A lone arginine stood among acidic and hydrophobic side chains on the helical side of this binding site, which extended across neighbouring strands and loops. The target was the Ras-related protein RabP from Dictyostelium.

Target sequence: MNPNKIIDLKIITVGNYGVGKSSILKRFHQVDLDDNTTGFKTKKFIIDNHHVSVQTWDTSGQERFCSLSSSFYRNCDGVILCFSVDNEDSFKALDLWRDELIKFGYFPDRVPFILVGNKFDLEFKKHVINSKMAQDWCKYQKLKYQVGVNKELPDIIYHETSIEKLVSIDEAFINICRQAFENKIKISLSKLNNNNNNNEENNNNNNNNENNNYNNVPIFQIGQKIRSCCYY

Starting nanobody: EVQLQASGGGLVQPGGSLRLSCAASGITIQYYSMSWYRQAPGKQREVVATITINGILNYQDSVEGRFTISRDMAKNTVYLQMNSLKPEDTAVYFCNARNTIINDLNYWGQGTQVTVSS

This is the structural model for those sequences.
Amino acid sequence: MNPNKIIDLKIITVGNYGVGKSSILKRFHQVDLDDNTTGFKTKKFIIDNHHVSVQTWDTSGQERFCSLSSSFYRNCDGVILCFSVDNEDSFKALDLWRDELIKFGYFPDRVPFILVGNKFDLEFKKHVINSKMAQDWCKYQKLKYQVGVNKELPDIIYHETSIEKLVSIDEAFINICRQAFENKIKISLSKLNNNNNNNEENNNNNNNNENNNYNNVPIFQIGQKIRSCCYY
Amino acid sequence: EVQLQASGGGLVQPGGSLRLSCAASGITIQYYSMSWYRQAPGKQREVVATITINGILNYQDSVEGRFTISRDMAKNTVYLQMNSLKPEDTAVYFCNARNTIINDLNYWGQGTQVTVSS
Repeated sequence: MNPNKIIDLKIITVGNYGVGKSSILKRFHQVDLDDNTTGFKTKKFIIDNHHVSVQTWDTSGQERFCSLSSSFYRNCDGVILCFSVDNEDSFKALDLWRDELIKFGYFPDRVPFILVGNKFDLEFKKHVINSKMAQDWCKYQKLKYQVGVNKELPDIIYHETSIEKLVSIDEAFINICRQAFENKIKISLSKLNNNNNNNEENNNNNNNNENNNYNNVPIFQIGQKIRSCCYY
Repeated sequence: EVQLQASGGGLVQPGGSLRLSCAASGITIQYYSMSWYRQAPGKQREVVATITINGILNYQDSVEGRFTISRDMAKNTVYLQMNSLKPEDTAVYFCNARNTIINDLNYWGQGTQVTVSS
């Protein structure tokens, strides 16, 4: 690995329209909430003495058409799944979002996900999704795709976020950025070992996770592809 | 609101030991580099020990081998075990939480006085 090379990370945020995805991204990039700039933004920082450049993407309303263009998820290093705690349909849609992303198998390695329950500052009587429901969903996702693999899928960590508690948004981004960075470092180390040893006997790599093989979950047991619309 | 509550300071004889605690609220310490700093009278504040997000430990040369930084994620608390204390260790000790991914997040606790004298 070149220690002077910038490590590029792509983080996408997905979820139903109106759950507050853009507000979360504006906080990460430190722009005003009134900023109407759309598309992707880039932020640079240092993790473990590595220069890192993170590009974030918002679906920008494509969720209304029940599909994501390939440009949003190509070369993705991390995913933020977002719902609103006051909106049951946004929570039910999480299965659709996650299943579609995994189903295409375009992730060459096991890409980390986090779950964000946004609008937590609303009065509790408006919360239709509580923390236990969200945590149970995260546990279910780990078990749901545990077929034919040597190890479990990465854990999905649940974060409750609000615009009125900016630390909550900050900690969610710290989590996904670090997970994406660590996964990318593992991938880079695995490729270096393979390039340095051009044979099948490279045995000193016995205790690693560099062998993330996205083909271990075939597209995987989903049978016929079904085009689905997002619920409203 | 973010609070870093430092405690455990006091008066101790040379060669003695103290354990400092920093209880955090309003943040989750696993997402921050946690450090102890100290400031002796008439001197600038200096870093003493750091535990990074991924658990790497860093110490100032003058305290390495005598001080140990640790954290307890369940209690959301960071510790500094100080052994073989010397008069040169006399200072106000401060707890710090920092992350540079977002806005250079930088939180400070109130200091706790450590005095090493005969």

All structures and binding effects were predicted by computer, not measured. Residues are numbered sequentially along each chain, not by an antibody scheme, and every replacement was made in the nanobody.

At the start, the nanobody's first binding loop, CDR1, lay against the target's helical Glu171. CDR2 reached Asp48 and that arginine, Arg178, while CDR3 covered a hydrophobic patch around Phe28, Phe45 and Ile174.

The first variant changed asparagine 54 to threonine, isoleucine 56 to lysine and aspartate 104 to asparagine. Only Asn54 had a steady contact, a hydrogen bond to the target's Asp48. Predicted affinity was far higher, and this became the current lead. Thr54 kept the bond and packed against the target's Asp48, Phe181 and Glu182, while Lys56 also reached Asp48. Elsewhere, the nanobody's Thr100 bonded to the backbone of target Ile46. Added packing and a better charge match probably helped, though no replacement was tested alone.

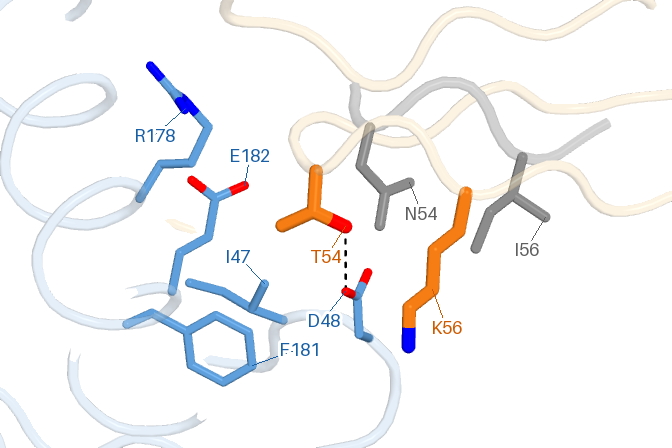
Asparagine 54 to threonine and isoleucine 56 to lysine near target Asp48, Phe181 and Glu182, with old side chains gray, new ones orange and target residues blue. Throughout, dashed lines are the polar contacts of just the one model drawn; some don't hold up in repeat predictions, and the text doesn't count them.

Next came tyrosine 31 to glycine and threonine 52 to serine. Tyr31 had rested on the target's His159, Glu171, Ile174 and Asn175, and Thr52 had hydrogen-bonded to Asp48. The variant scored far below the lead. It could not be placed reliably on the target, plausibly because glycine offered nothing in place of the broad ring.

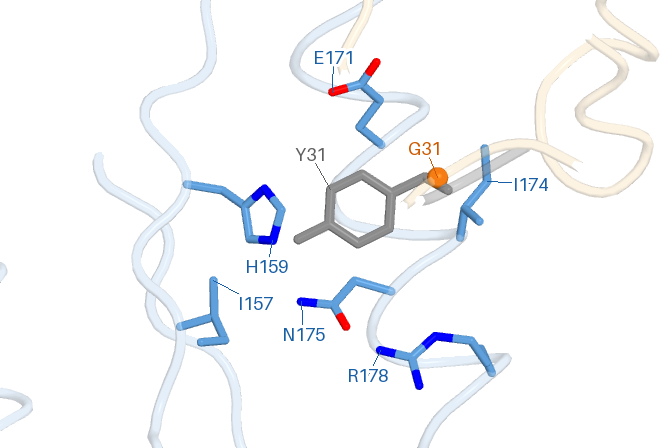
Tyrosine 31 to glycine, overlaid on the earlier pose near target His159, Glu171 and Asn175.

Isoleucine 102 to valine shortened a side chain touching the target's Phe28, Asp170 and Ile174. Predicted affinity was essentially unchanged, and the lead was kept. Valine reached the same residues, suggesting that the extra carbon contributed little.

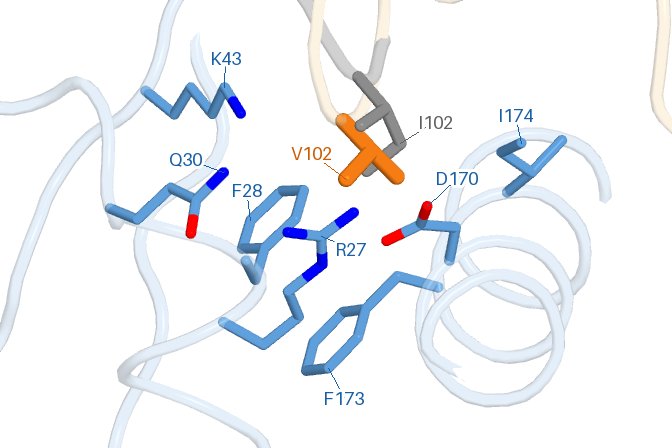
Isoleucine 102 to valine beside target Phe28, Asp170 and Ile174.

Tyrosine 31 to glutamine and lysine 56 to tyrosine replaced the ring lying on the target's His159 and adjacent helix, and the lysine beside its Asp48. Binding was predicted to be far weaker. No dependable pose emerged, so loss of the ring or of the positive charge remained only possible explanations.

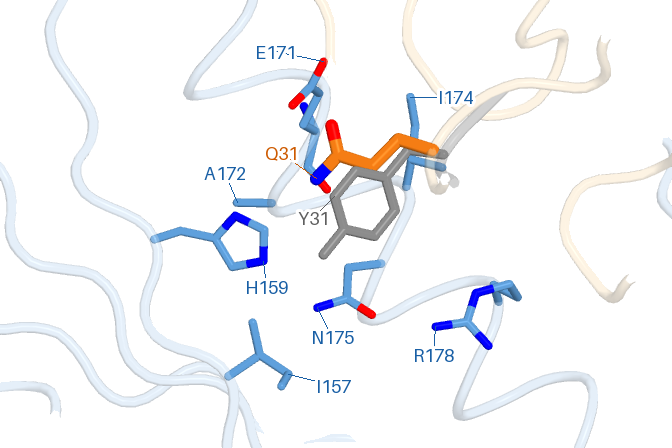
Tyrosine 31 to glutamine, overlaid on the earlier pose near target His159, Glu171 and Ile174.

Threonine 28 to asparagine was then paired with isoleucine 102 to valine. Thr28 had bonded to the target's Glu171 through both backbone and side chain, while Ile102 lay on the hydrophobic patch. This pair scored below the lead. Asn28 kept only the backbone bond, Val102 lost target Ile174, and the nanobody's Thr54 lost target Asp48 and Phe181. Since valine alone had been neutral, the missing threonine hydroxyl was the likelier cause.

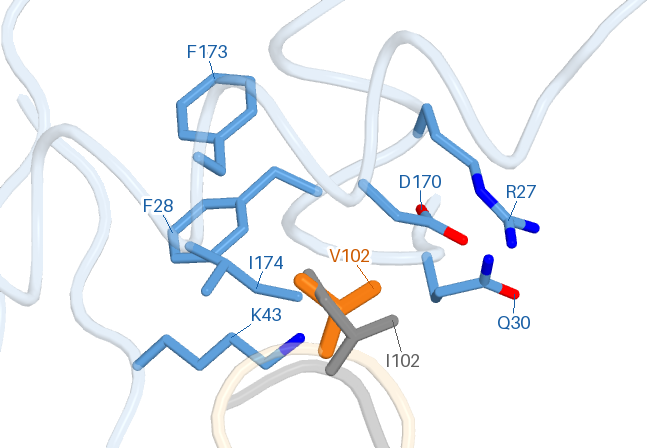
Isoleucine 102 to valine in the paired variant, near target Phe28, Asp170 and Ile174.

Asparagine 99 to threonine altered a CDR3 residue resting on the target's Ile174. Predicted affinity was higher, and the replacement was carried forward. Thr99 kept that contact, and the nanobody's Tyr32 now reached Ile174 too. Threonine's methyl group probably suited this hydrophobic neighbour better than an amide did.

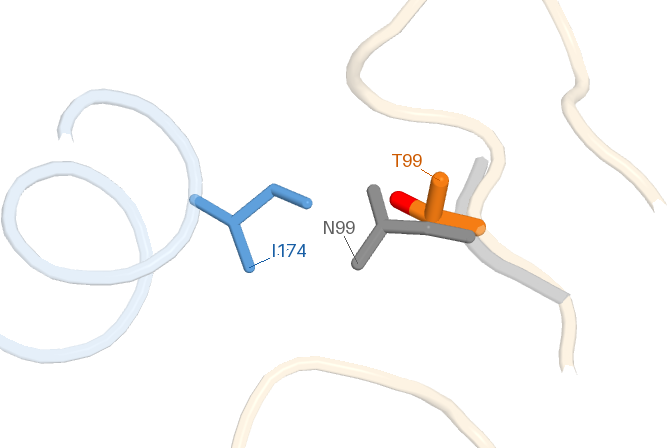
Asparagine 99 to threonine beside target Ile174.

Another variant combined threonine 99 to glycine, isoleucine 102 to leucine and leucine 105 to valine. On the target, Thr99 had touched Ile174, Ile102 had covered Phe28, Asp170 and Ile174, and Leu105 had grazed Asp170. It was predicted to bind far more weakly. Gly99 and Val105 made no steady contact, Leu102 shifted toward target Lys43 and Phe45, and the bond to the target's Ile46 backbone disappeared. Glycine may have loosened the loop while leucine altered its fit.

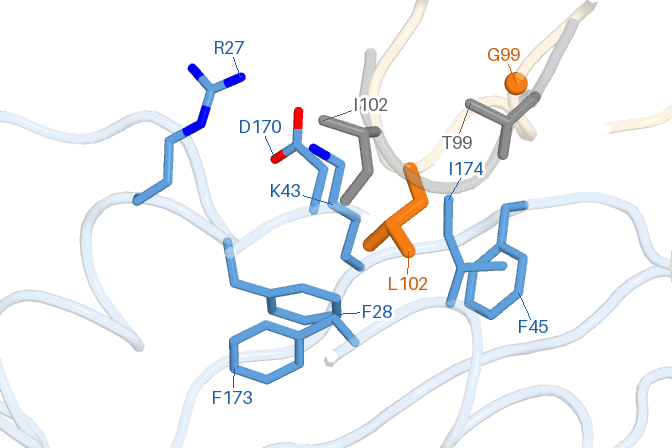
Isoleucine 102 to leucine and threonine 99 to glycine near target Phe28, Phe45 and Ile174.

Isoleucine 29 to valine and arginine 98 to alanine involved residues with no lasting target contact. The variant scored above the current lead and replaced it. Neither new side chain engaged the target, so the contacts did not explain the gain.

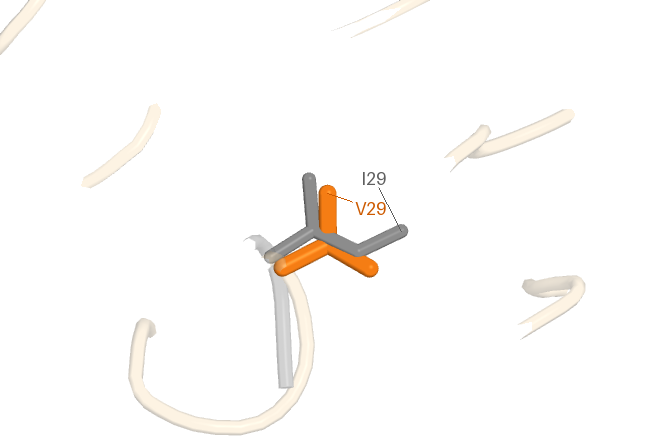
Isoleucine 29 to valine, with no target residue close enough to be drawn.

Tyrosine 31 to asparagine was made alone, replacing the ring on the target's His159, Glu171, Ile174 and Asn175. Predicted affinity was far lower. Asn31 hydrogen-bonded to target Arg178 but lost His159 and Glu171, and the nanobody's Thr28 lost its side-chain bond. New contacts nearby did not compensate, suggesting that the ring both supplied packing and positioned CDR1.

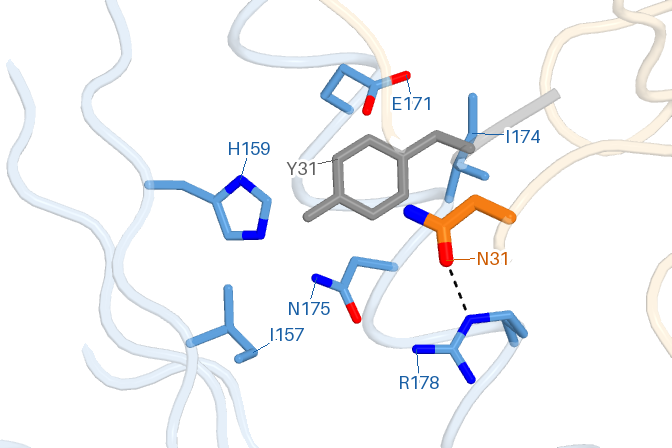
Tyrosine 31 to asparagine near target His159, Glu171 and Arg178.

Isoleucine 27 to leucine, threonine 54 to arginine and isoleucine 101 to histidine came together. On the target, Ile27 had brushed Val167 and Glu171, Thr54 had bonded to Asp48, and Ile101 had nestled among Phe45, Ile47, Ile174 and Cys177. The result scored far below the lead. Its placement was uncertain, but a polar histidine on that hydrophobic surface and a bulky arginine were both plausible liabilities.

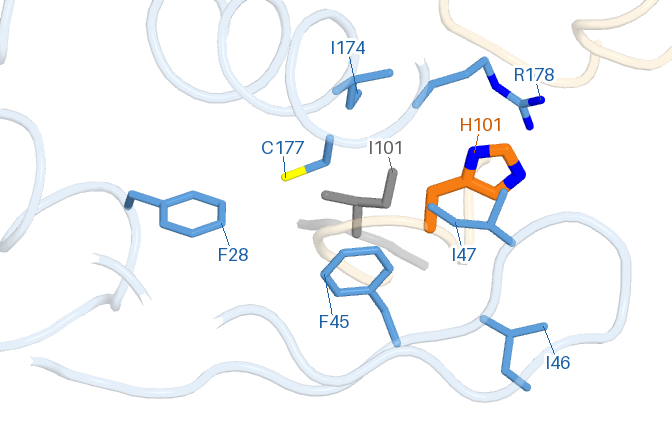
Isoleucine 101 to histidine near target Phe45, Ile47, Ile174 and Cys177.

The next variant changed isoleucine 102 to valine, asparagine 103 to glycine and asparagine 106 to aspartate. Ile102 had touched the target's Phe28, Asp170 and Ile174, Asn103 had bonded to its Gln30, and Asn106 had no steady partner. Predicted to bind more tightly, this became the current lead. CDR3 now ran along a target strand, pairing backbone to backbone through Val102 with target Lys44 and Thr100 with target Ile46, while Tyr32 and Thr99 left target Ile174. Glycine's flexibility may have permitted the rearrangement, which valine alone had not produced.

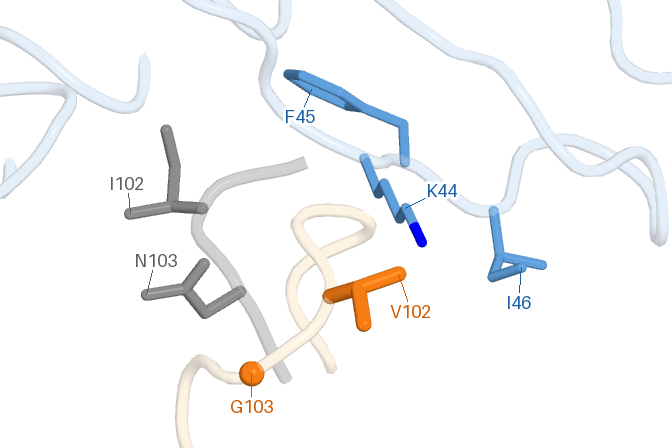
Isoleucine 102 to valine and asparagine 103 to glycine near target Lys44, Phe45 and Ile46, with the old binder overlaid on the new pose.

Threonine 28 to serine, isoleucine 53 to tyrosine and isoleucine 101 to arginine followed. Their target partners had been Glu171 for Thr28, Ile47 and Arg178 for Ile53, and Lys43, Phe45, Asp170 and Ile174 for Ile101. Predicted affinity was far lower. No reliable complex was obtained, perhaps because arginine brought charge into a largely hydrophobic space or tyrosine crowded CDR2.

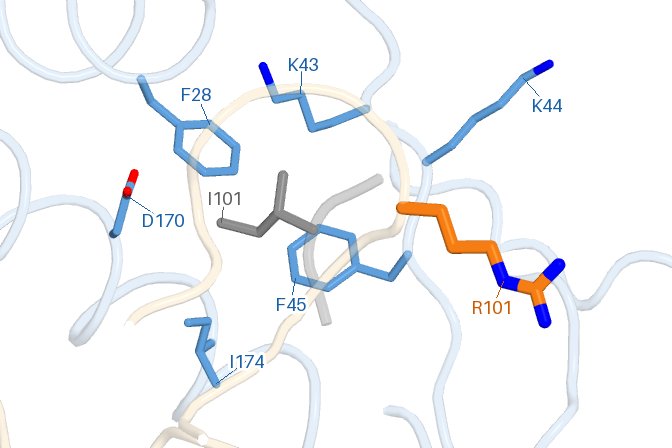
Isoleucine 101 to arginine, overlaid on the earlier pose near target Lys43, Phe45 and Ile174.

Isoleucine 53 to leucine was combined with threonine 100 to arginine and isoleucine 101 to tyrosine. Ile53 had touched the target's Ile47 and Arg178, Thr100 had paired with its Ile46, and Ile101 had bridged strand and helix. This variant scored far below the lead. Arg100 kept the backbone bond but lost its packing, and Tyr101 no longer reached target Asp170 or Ile174. The larger side chains probably fitted poorly there.

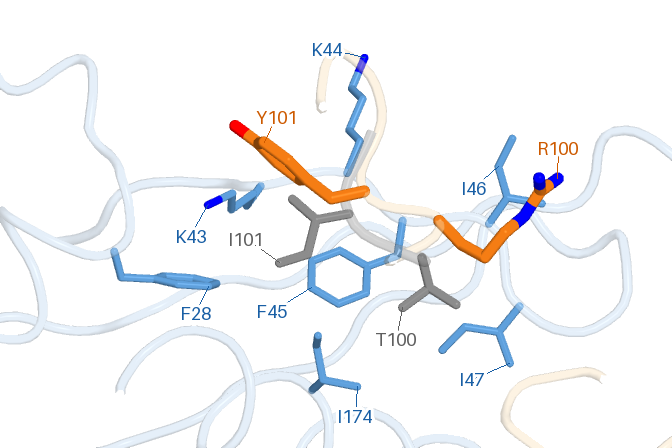
Isoleucine 101 to tyrosine and threonine 100 to arginine near target Phe45, Ile46 and Ile174.

Isoleucine 53 to leucine was also tried with threonine 100 to asparagine and aspartate 106 to asparagine. Ile53 had lain on the target's Ile47 and Arg178 and Thr100 on its Ile46, whereas Asp106 had no steady contact. Predicted affinity was about the same, and the lead stayed. Leu53 traded target Ile47 for Ile174, Asn100 bonded to the target's Ile46 backbone, and Ile101 moved toward target Ile47 and Cys177. Gains and losses apparently balanced.

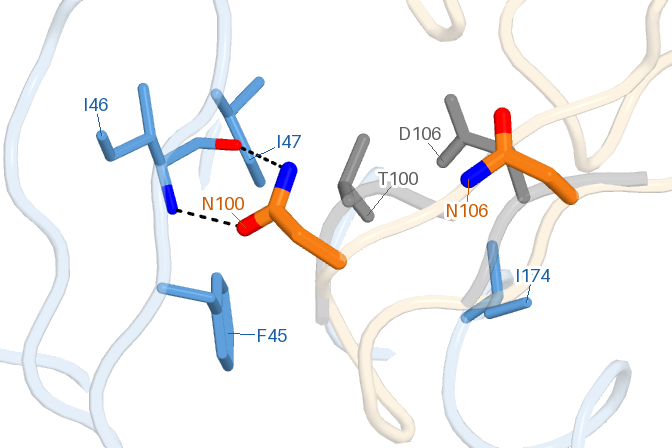
Threonine 100 to asparagine and aspartate 106 to asparagine, with target Phe45, Ile46 and Ile47.

Tyrosine 32 to tryptophan accompanied isoleucine 53 to leucine and valine 102 to glutamine. On the target, Tyr32 had bonded to Glu171, Ile53 had touched Ile47 and Arg178, and Val102 had covered Lys44, Phe45 and Ile46. The variant was predicted to bind more weakly. Trp32 and Leu53 preserved the old contacts, but Gln102 lost target Phe45. That lost hydrophobic packing may have mattered, as may tryptophan's bulk.

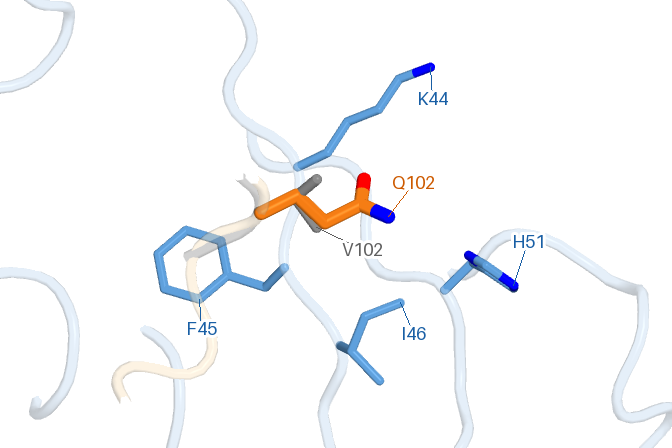
Valine 102 to glutamine beside target Lys44, Phe45 and Ile46.

Threonine 28 to lysine, tyrosine 31 to valine and tyrosine 107 to isoleucine were made together. Thr28 had bonded to the target's Glu171, Tyr31 had covered its His159, Glu171 and Asn175, and Tyr107 had skimmed its Val167. The combination scored far below the lead. Lys28 kept only the backbone bond, Val31 missed target His159 and Asn175, and Ile107 made no steady contact. A complementary charge apparently could not offset the lost hydroxyl and ring.

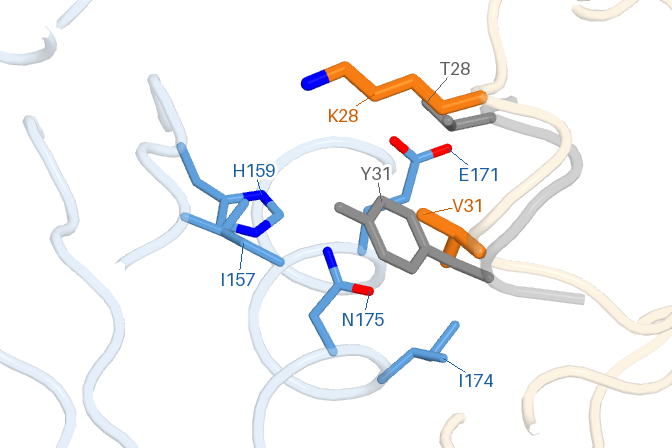
Tyrosine 31 to valine and threonine 28 to lysine near target His159, Glu171 and Asn175.

The best design therefore carried Val29, Thr54, Lys56, Ala98, Thr99, Val102, Gly103, Asn104 and Asp106. Its predicted affinity was far higher than that of the starting nanobody, and its interface was modelled with confidence.

Final sequence: EVQLQASGGGLVQPGGSLRLSCAASGITVQYYSMSWYRQAPGKQREVVATITITGKLNYQDSVEGRFTISRDMAKNTVYLQMNSLKPEDTAVYFCNAATTIVGNLDYWGQGTQVTVSS

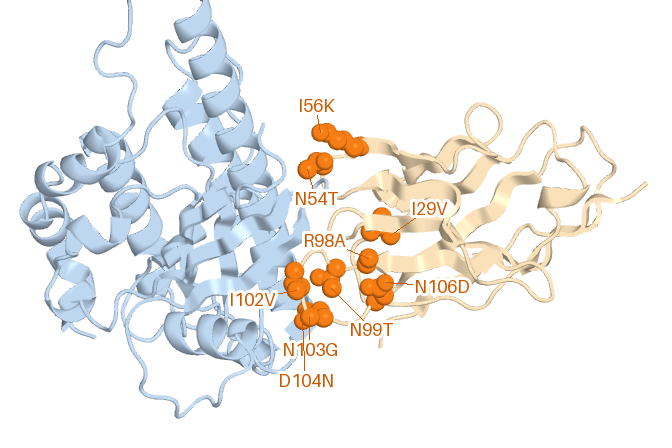
The final complex, with the target pale blue, the nanobody pale orange and side chains that differ from the start as orange spheres.

Against RabP, the predictions favored a CDR1 built around the target's Glu171, with hydrogen-bond donors at nanobody positions 28 and 32 and a tyrosine ring at 31. In CDR2 they favored an aliphatic residue at 53, with Thr52, Thr54 and Lys56 offering hydroxyls and a salt bridge to the target's Asp48. In CDR3 they favored threonine at 99, isoleucine at 101 between the target's Phe45 and Ile174, and compact residues at 100 and 102 whose backbones paired with the target strand, possibly helped by glycine at 103. They argued against removing the ring at 31 and, on the evidence of combined replacements, against losing the hydroxyl at 28 or placing charged or aromatic side chains at 101.